Q: The target is an HTH hxlR-type domain-containing protein from Thermococcaceae, and the binder is a nanobody, each numbered sequentially along its chain.

Target: MGDAPPILVTPGGEEVIRKLVLRALNENQRLILRSISGRHRSLNSLLEELSRKERKALSTLKLNARILKELGLIDYGTKENPRPVRLTEHGRMILSLLEVDGHE

Starting design: QGQLVESGGGLVQPGGSLRLSCADAGSTFDDTYMAWYRQAPGKERELVARILDESFIKYADFVKGRFTISRDNAKSTLYLQMNSLKPEDTAMYYCARRIPSARPGDKYWGQGTRVTVSA

Predicted structure:
């Protein structure tokens, strides 16, 4: 990955970025990010499970998944080109920032 | 599901070194972050280091360059090289791997390996 811009990696800079991400991503978007694993064959499989388990409307989850894809944090297939739902490289980085242990 | 087995702990004198290993015997080694935590008697568990990949690593402030986290995805193994050990590093050291979950912070935990730094 030769051309990625520098990322501020000091403890203070990482925390600022984390706070910005928390403002930018809503609860449903963070829920979707946390829940993606290699066990879901499709976006719909994941979202139907989340809708049942978290008692959230499927339409709301679908809207938020589309936003996450447009942001480049997740990827999934279409009817024409089916693929499992997955985190992108950037999605994994964002999730890592959000899941700082011992801090809420 | 996931089973994490730590090794490499032991008794060492101040200034010494230890290398901890964590073998992930589970059926999947997800492409997600892994971490080392430690817990001294009577204290809360605290992050030591976490790694997503070689480009995205975080160390706790107390590490101060003394420890190095690494992972070998081909061997499904996480490592912690611990140098310049101090008595305050005495603790149980735990390996952790993130669990995809609705709840933030869910992890698989190993059973730990004991590190004792004493003269």
């Amino acid at each position: 990955m030769g051309d990625a811009p520098p990322i501020l990696v000091t403890p203070g800079g990482e925390e600022v970025i984390r706070k910005l991400v928390l403002r930018a991503l809503n609860e449903n978007q963070r829920l979707i990010l946390r829940s993606i694993s290699g066990r879901h064959r499709s976006l719909n499989s994941l979202l139907e499970e989340l809708s049942r388990k978290e008692r959230k409307a499927l339409s709301t989850l679908k809207l938020n998944a589309r936003i996450l894809k447009e942001l480049g944090l997740i990827d999934y297939g279409t009817k024409e080109n089916p693929r499992p739902v997955r985190l992108t490289e950037h999605g994994r980085m964002i999730l890592s920032l959000l899941e700082v242990d011992g801090h809420e | 599901q996931g089973q994490l087995v730590e090794s490499g702990g032991g008794l060492v004198q101040p200034g010494g070194s230890l290398r901890l290993s964590c073998a992930d015997a589970g059926s999947t080694f997800d492409d997600t972050y892994m971490a080392w935590y430690r817990q001294a008697p009577g204290k809360e568990r605290e992050l030591v280091a976490r790694i997503l990949d070689e480009s995205f690593i975080k160390y706790a402030d107390f590490v101060k360059g003394r420890f190095t986290i690494s992972r070998d995805n081909a061997k499904s193994t996480l490592y912690l090289q611990m140098n310049s050990l101090k008595p305050e590093d005495t603790a149980m050291y735990y390996c952790a791997r993130r669990i995809p979950s609705a709840r933030p912070g869910d992890k698989y935990w190993g059973q730990g390996t004991r590190v004792t730094v004493s003269a």

How does the starting design sit?

A: Every structure and binding change here is a computer prediction, not a laboratory measurement. In the binder's CDR1 loop, Tyr33 lies against target Ser96 and Glu99. In CDR2, Arg50 bonds to target Glu14 and Ser96, while Leu52 and Phe56 cover the helix around target Met93. CDR3 runs past target Arg34, and its Arg98 pairs with target Glu99.

Q: The first trial is Ser55→Lys in CDR2. True or false: it weakens binding.

A: False, predicted binding is stronger. Serine has no steady partner, while lysine just reaches target Glu89, plausibly drawn by its negative charge. Binder Leu47 and Arg50 also gain contacts with target Asp101, so the benefit may be partly indirect. This variant becomes the parent sequence, the best so far and the base for further replacements.

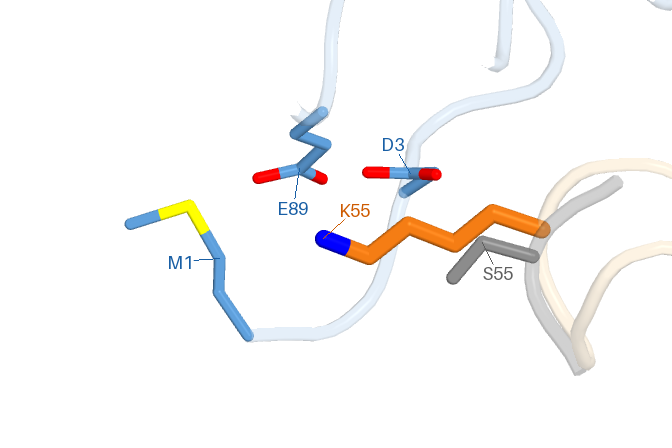
Ser55→Lys near target Glu89, with the old side chain gray, the new one orange and target residues blue. These views use one predicted model apiece and draw its polar contacts as dashes; some don't hold up in repeat predictions, and the text doesn't count them.

Q: Is the variant with Leu52→Gln in CDR2 and Ala102→Trp in CDR3 a stronger binder?

A: No, it is predicted to bind about as well. Glutamine keeps leucine's contact with target Arg92 and adds Ser96. Tryptophan keeps the backbone hydrogen bond to target Arg34 and adds Lys53. Binder Tyr33 and Arg50 lose some packing, perhaps offsetting those gains. The parent sequence stays.

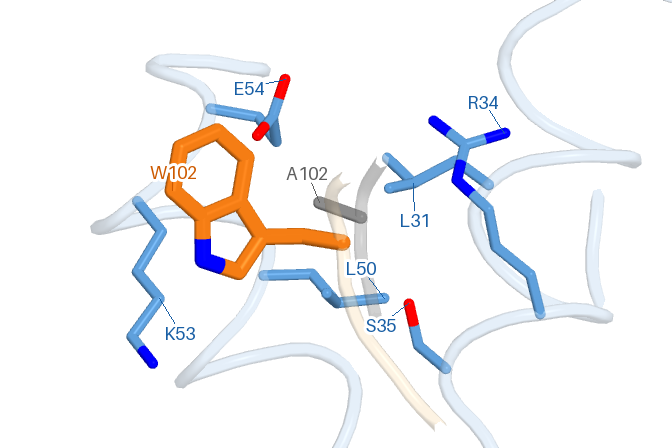
Ala102→Trp near target Arg34, Lys53 and Glu54.

Q: Do Phe56→Asn in CDR2 and Ser101→Gly in CDR3 reduce the binder's hold?

A: No, the modelled hold becomes firmer. Position 56 trades target Met93 for Arg92, and glycine retains serine's backbone bond to target Arg34. Binder Asp53 gains a salt bridge to target Arg92, and framework Tyr37 a hydrogen bond to the backbone of target Asp101. Smaller side chains may let the loops settle better, though neither replacement can be credited alone. Both enter the parent sequence.

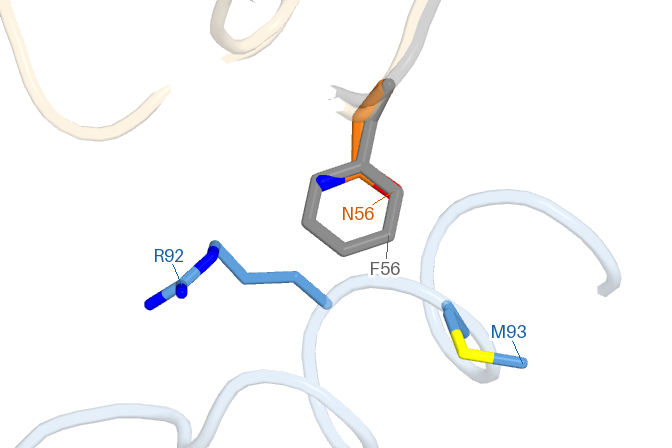
Phe56→Asn near target Arg92 and Met93, with the old binder laid onto the new pose.

Q: Does Leu52→Gln with Arg98→Tyr in CDR3 weaken the interaction?

A: Yes, the predicted interaction is far weaker, and the binder cannot be placed reliably. In the parent sequence, Leu52 touches target Arg92, while Arg98 bonds to the backbone of target Arg34 and lies against Leu95 and Glu99. Because Gln52 is tolerated in the earlier pairing, suspicion falls on Tyr98, but this trial does not isolate it.

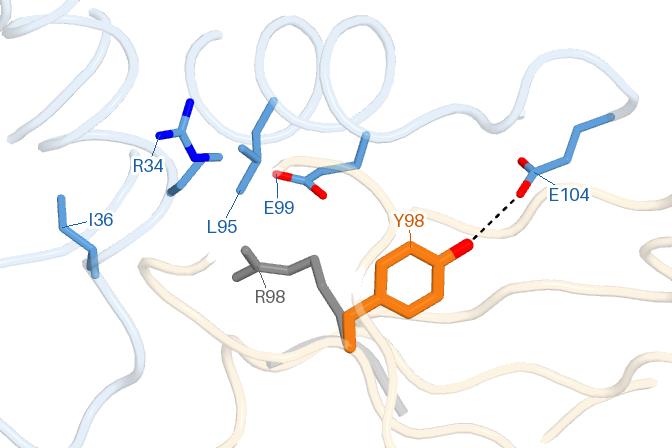
Arg98→Tyr near target Arg34, Leu95 and Glu99.

Q: What is your best estimate for Arg50→Gly with Lys55→Arg: does the pair strengthen, weaken or preserve binding?

A: It weakens binding, by this prediction. Arg55 keeps the salt bridge that Lys55 now makes with target Glu89. Glycine, however, gives up Arg50's hydrogen bonds to target Ser96 and its salt bridge to Asp101, and the binder shifts. That loss is the likelier cause, and neither replacement is kept.

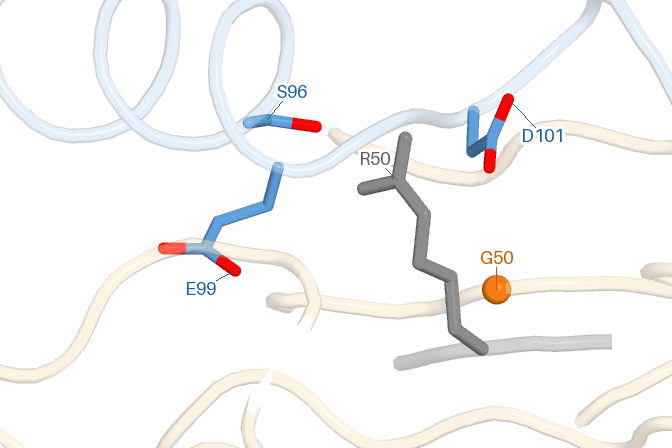
Arg50→Gly near target Ser96, Glu99 and Asp101.

Q: How would you tag Arg50→Ser with Pro100→Ala in CDR3: better, worse or a tie?

A: Worse, by a large computed margin. Serine holds none of arginine's contacts, and alanine touches target Ser35 where proline touches Ser37. The binder moves, and its Tyr33 leaves target Leu95 and Ser96. Removing proline may also loosen CDR3, but the two effects cannot be separated here.

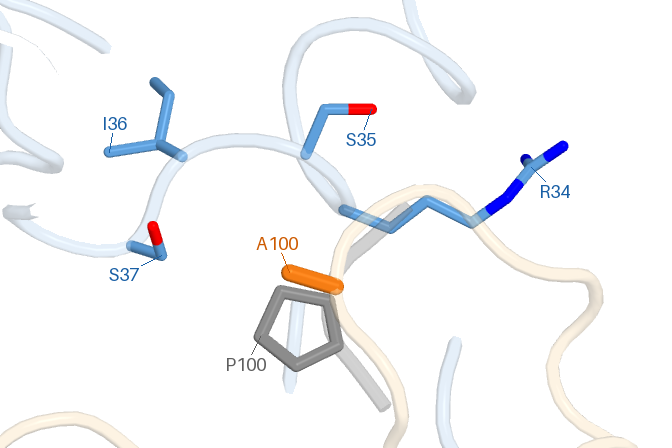
Pro100→Ala near target Ser35, Ile36 and Ser37.

Q: True or false: Lys55→Gly makes a weaker binder.

A: True, it is predicted to be much weaker, and no dependable binding position emerges. Glycine cannot form lysine's salt bridge with target Glu89. The starting serine lacks that bridge too, yet still docks, so extra flexibility in CDR2 may contribute. Lys55 stays.

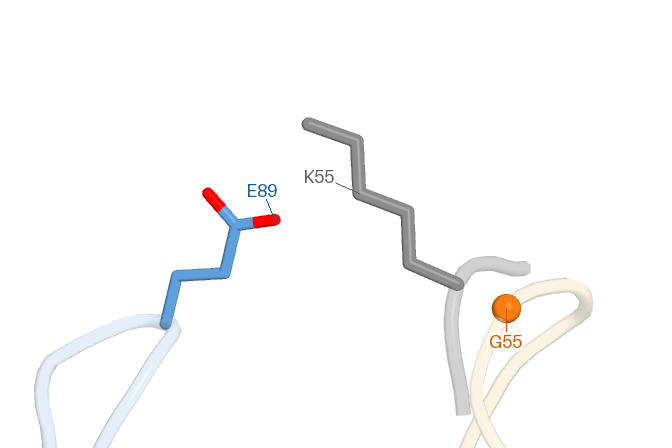
Lys55→Gly near target Glu89.

Q: Is the Tyr33→Phe variant, in CDR1, a stronger binder?

A: Yes, it is predicted to be stronger. Removing the hydroxyl costs a hydrogen bond to target Ser96, but the ring still rests on target Leu95 and Ser96 and now reaches Glu99. Binder Asn56 also meets target Ser96. This spot seems to value ring packing over that hydrogen bond. Phe33 joins the parent sequence.

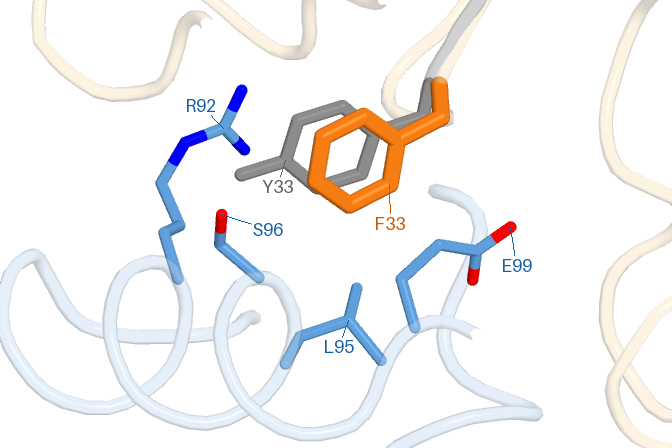
Tyr33→Phe near target Leu95, Ser96 and Glu99.

Q: Do Leu52→Tyr and, in CDR3, Gly105→Arg loosen the hold on the target?

A: Yes, the expected hold is greatly reduced. Tyrosine meets target Arg92 as leucine does, and arginine reaches target Glu104 where glycine only grazes Val100. Meanwhile binder Phe33 loses target Glu99, and binder Tyr37 loses target Asp101. Added bulk at either position may disturb the fit.

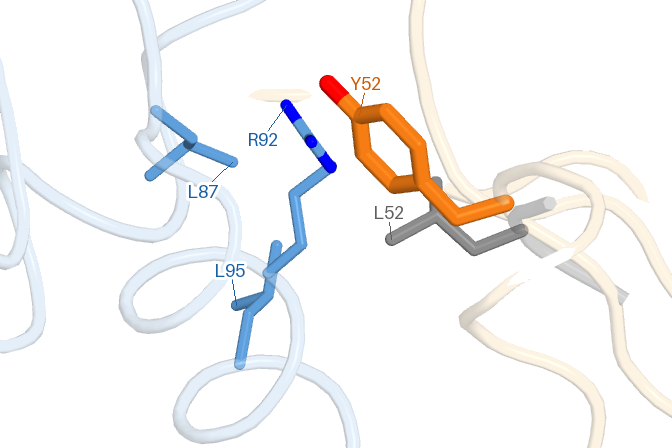
Leu52→Tyr near target Leu87, Arg92 and Leu95.

Q: Does Arg50→Ser on its own weaken the interaction?

A: Yes, it sharply weakens the modelled interaction. Serine appears too short to span target Ser96, Glu99 and Asp101, and it offers that acidic loop no charge. Binder Tyr37 and Lys58 also lose their bonds to target Asp101, suggesting that Arg50 helps hold its neighbours in place.

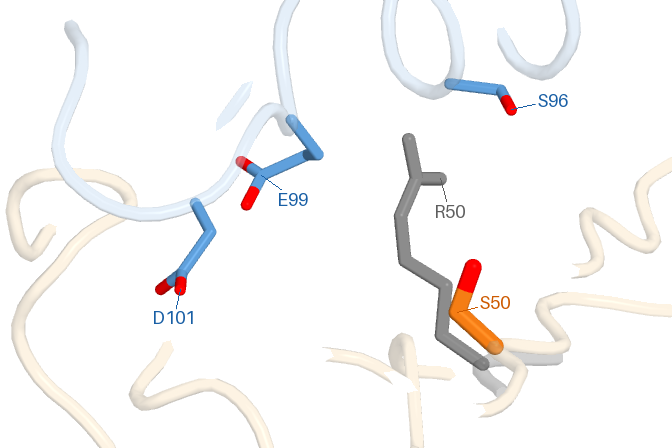
Arg50→Ser near target Ser96, Glu99 and Asp101.

Q: Would you estimate that Asn56→Phe with Gly101→Ser strengthens, weakens or preserves binding?

A: The computed estimate is that it weakens binding. Both replacements restore starting residues. Phenylalanine lies on target Glu89 and Met93 instead of Ser96, and serine keeps the bond to target Arg34 but lacks glycine's backbone bond to Lys53. The parent sequence keeps Asn56 and Gly101, though which matters more remains open.

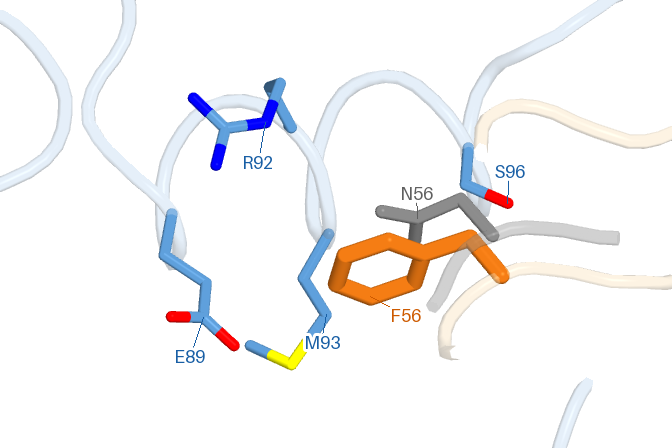
Asn56→Phe near target Glu89, Met93 and Ser96.

Q: Tag Lys107→Tyr, in CDR3, as better, worse or a tie.

A: Worse, in the prediction. Lysine forms a salt bridge with target Glu99 and a hydrogen bond to the backbone of Val100, whereas tyrosine offers only a hydrogen bond to Glu99. Binder Arg98 pairs with that glutamate instead and loses its bond to target Arg34. A positive charge at 107 seems the better match.

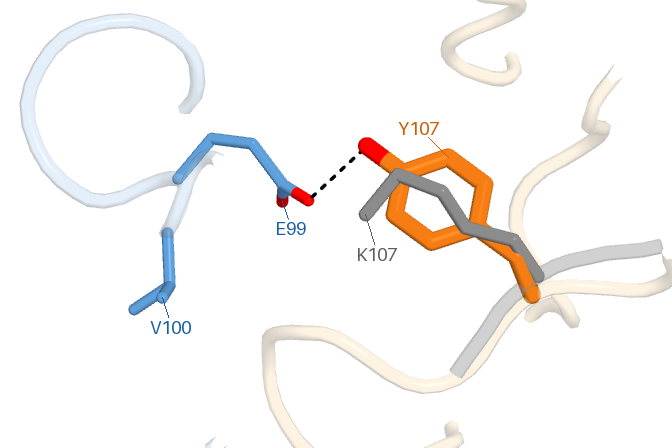
Lys107→Tyr near target Glu99 and Val100.

Q: True or false: Arg50→Trp with Gly105→Trp weakens binding.

A: True, predicted binding falls a long way. Trp50 touches target Ser96 without arginine's hydrogen bonds or salt bridge, and Trp105 reaches target Gly102 and Glu104. The binder shifts, and its Leu47 and Lys58 lose target Asp101. Large rings apparently cannot make up for the charged network, although the blame cannot be divided.

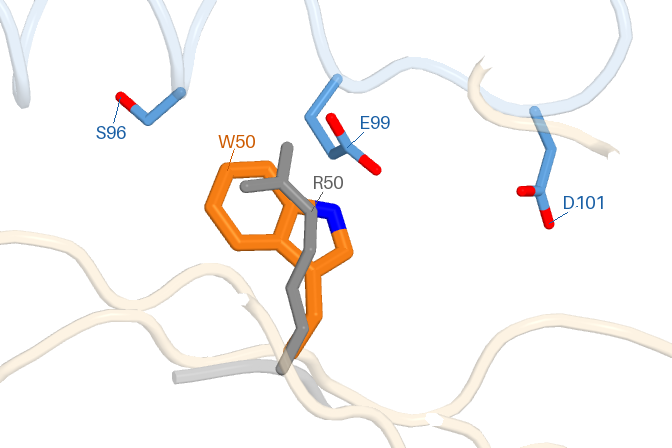
Arg50→Trp near target Ser96, Glu99 and Asp101.

Q: Is the variant with Leu52→Trp and Lys58→His, both in CDR2, a stronger binder?

A: No, it is modelled as far weaker. Tryptophan adds target Leu87 to the Arg92 contact, but histidine drops lysine's salt bridge with target Asp101 and merely brushes Glu14. The binder also changes position. Crowding at 52, lost charge at 58 or both could be responsible.

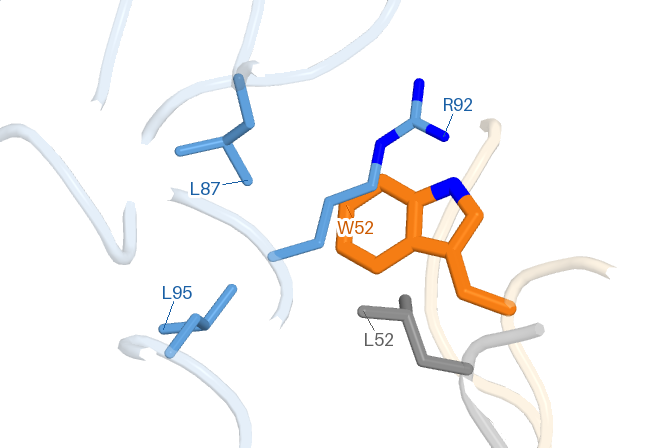
Leu52→Trp near target Leu87, Arg92 and Leu95.

Q: Does Lys58→Tyr alone reduce how well the binder holds on?

A: Yes, the predicted hold is much reduced. Tyrosine finds no lasting partner in place of the salt bridge to target Asp101. Binder Tyr37 loses that aspartate too, and binder Arg50 loses a hydrogen bond to target Ser96. Lysine's charge probably supports this whole cluster.

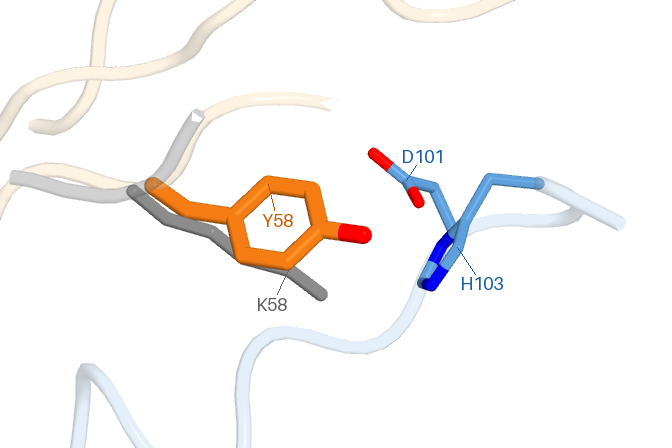
Lys58→Tyr near target Asp101 and His103.

Q: Does Asp53→Arg, in CDR2, weaken the interaction?

A: Yes, the computed interaction weakens greatly. Aspartate forms a salt bridge with target Arg92, whereas arginine puts a like charge beside it. The bridge from binder Lys55 to target Glu89 also disappears, consistent with repulsion unsettling CDR2 along this helix.

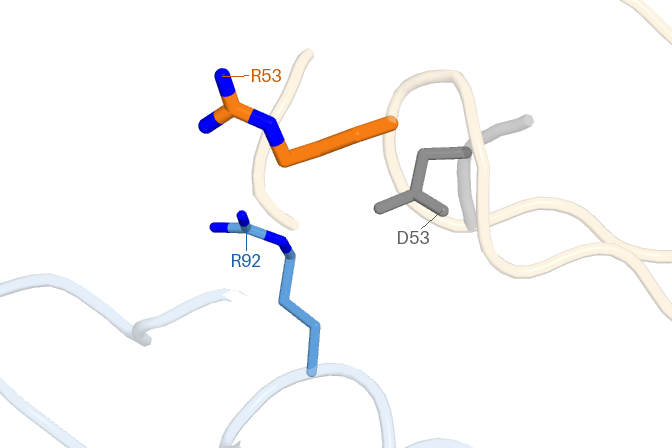
Asp53→Arg near target Arg92.

Q: What is your estimate for Arg50→Lys: stronger, weaker or unchanged?

A: Far weaker, by this prediction. Lysine keeps the salt bridge with target Asp101, but bonds to the backbone of target Glu99 instead of to Ser96. Binder Tyr37 loses target Asp101, and binder Lys107 loses its salt bridge. Charge alone seems insufficient, perhaps because arginine's broad, flat tip can bond in several directions at once.

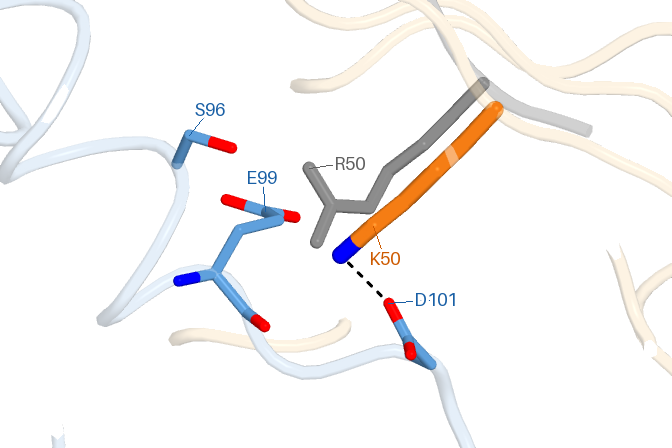
Arg50→Lys near target Ser96, Glu99 and Asp101.

Q: Better, worse or a tie for Leu52→Glu with Asn56→Met?

A: Much worse, as modelled. Glutamate adds a salt bridge to target Arg92, and methionine lies on target Arg92 and Met93 instead of Ser96. But the binder shifts, and its Phe33, Tyr37 and Arg50 lose contacts with the acidic loop. Gains on the helix may come at that loop's expense, and the parent sequence stands.

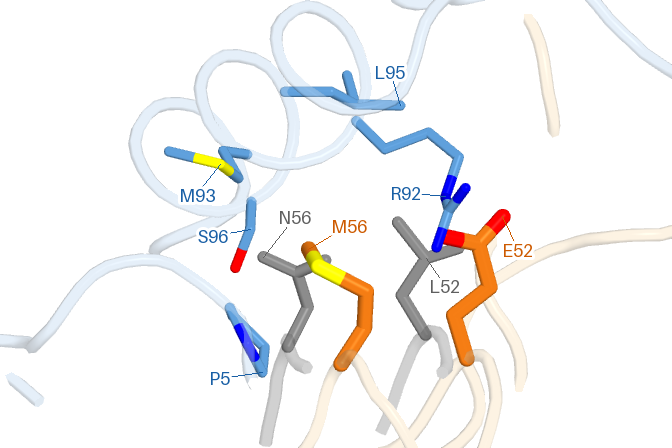
Asn56→Met and Leu52→Glu near target Arg92, Met93 and Ser96.

Q: Which design is best overall?

A: The one carrying Tyr33→Phe, Ser55→Lys, Phe56→Asn and Ser101→Gly. It is predicted to bind far better than the start, with moderate confidence in its interface.

Final design: QGQLVESGGGLVQPGGSLRLSCADAGSTFDDTFMAWYRQAPGKERELVARILDEKNIKYADFVKGRFTISRDNAKSTLYLQMNSLKPEDTAMYYCARRIPGARPGDKYWGQGTRVTVSA

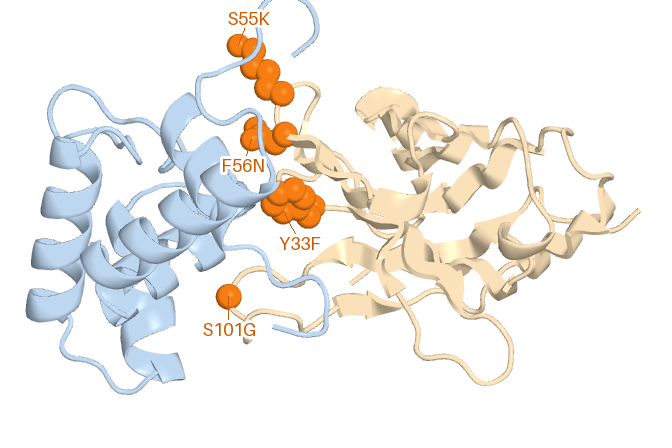
The final complex, with the target pale blue, the binder pale orange and side chains that differ from the start as orange spheres.

Q: What does this target want from a binder?

A: The predictions favor positive side chains around the target's acidic loop: binder Arg50 and Lys58 at target Asp101, and binder Lys107 at target Glu99. Position 50 prefers arginine to every alternative tried, and framework Tyr37 and Leu47 sit alongside it. On the neighbouring helix they favor opposite charges, with binder Asp53 facing target Arg92 and binder Lys55 facing target Glu89, plus phenylalanine at binder position 33.

They also favor the compact binder pair Asn56 and Gly101, with CDR3 holding target Arg34 through its backbone and Arg98. The things to avoid are removing the binder's paired charges and placing a positive one at 53. Bulk at binder positions 52 and 105 also looks risky, though that evidence comes only from paired replacements. In these models, a new contact does not pay if it unsettles the network around target Asp101.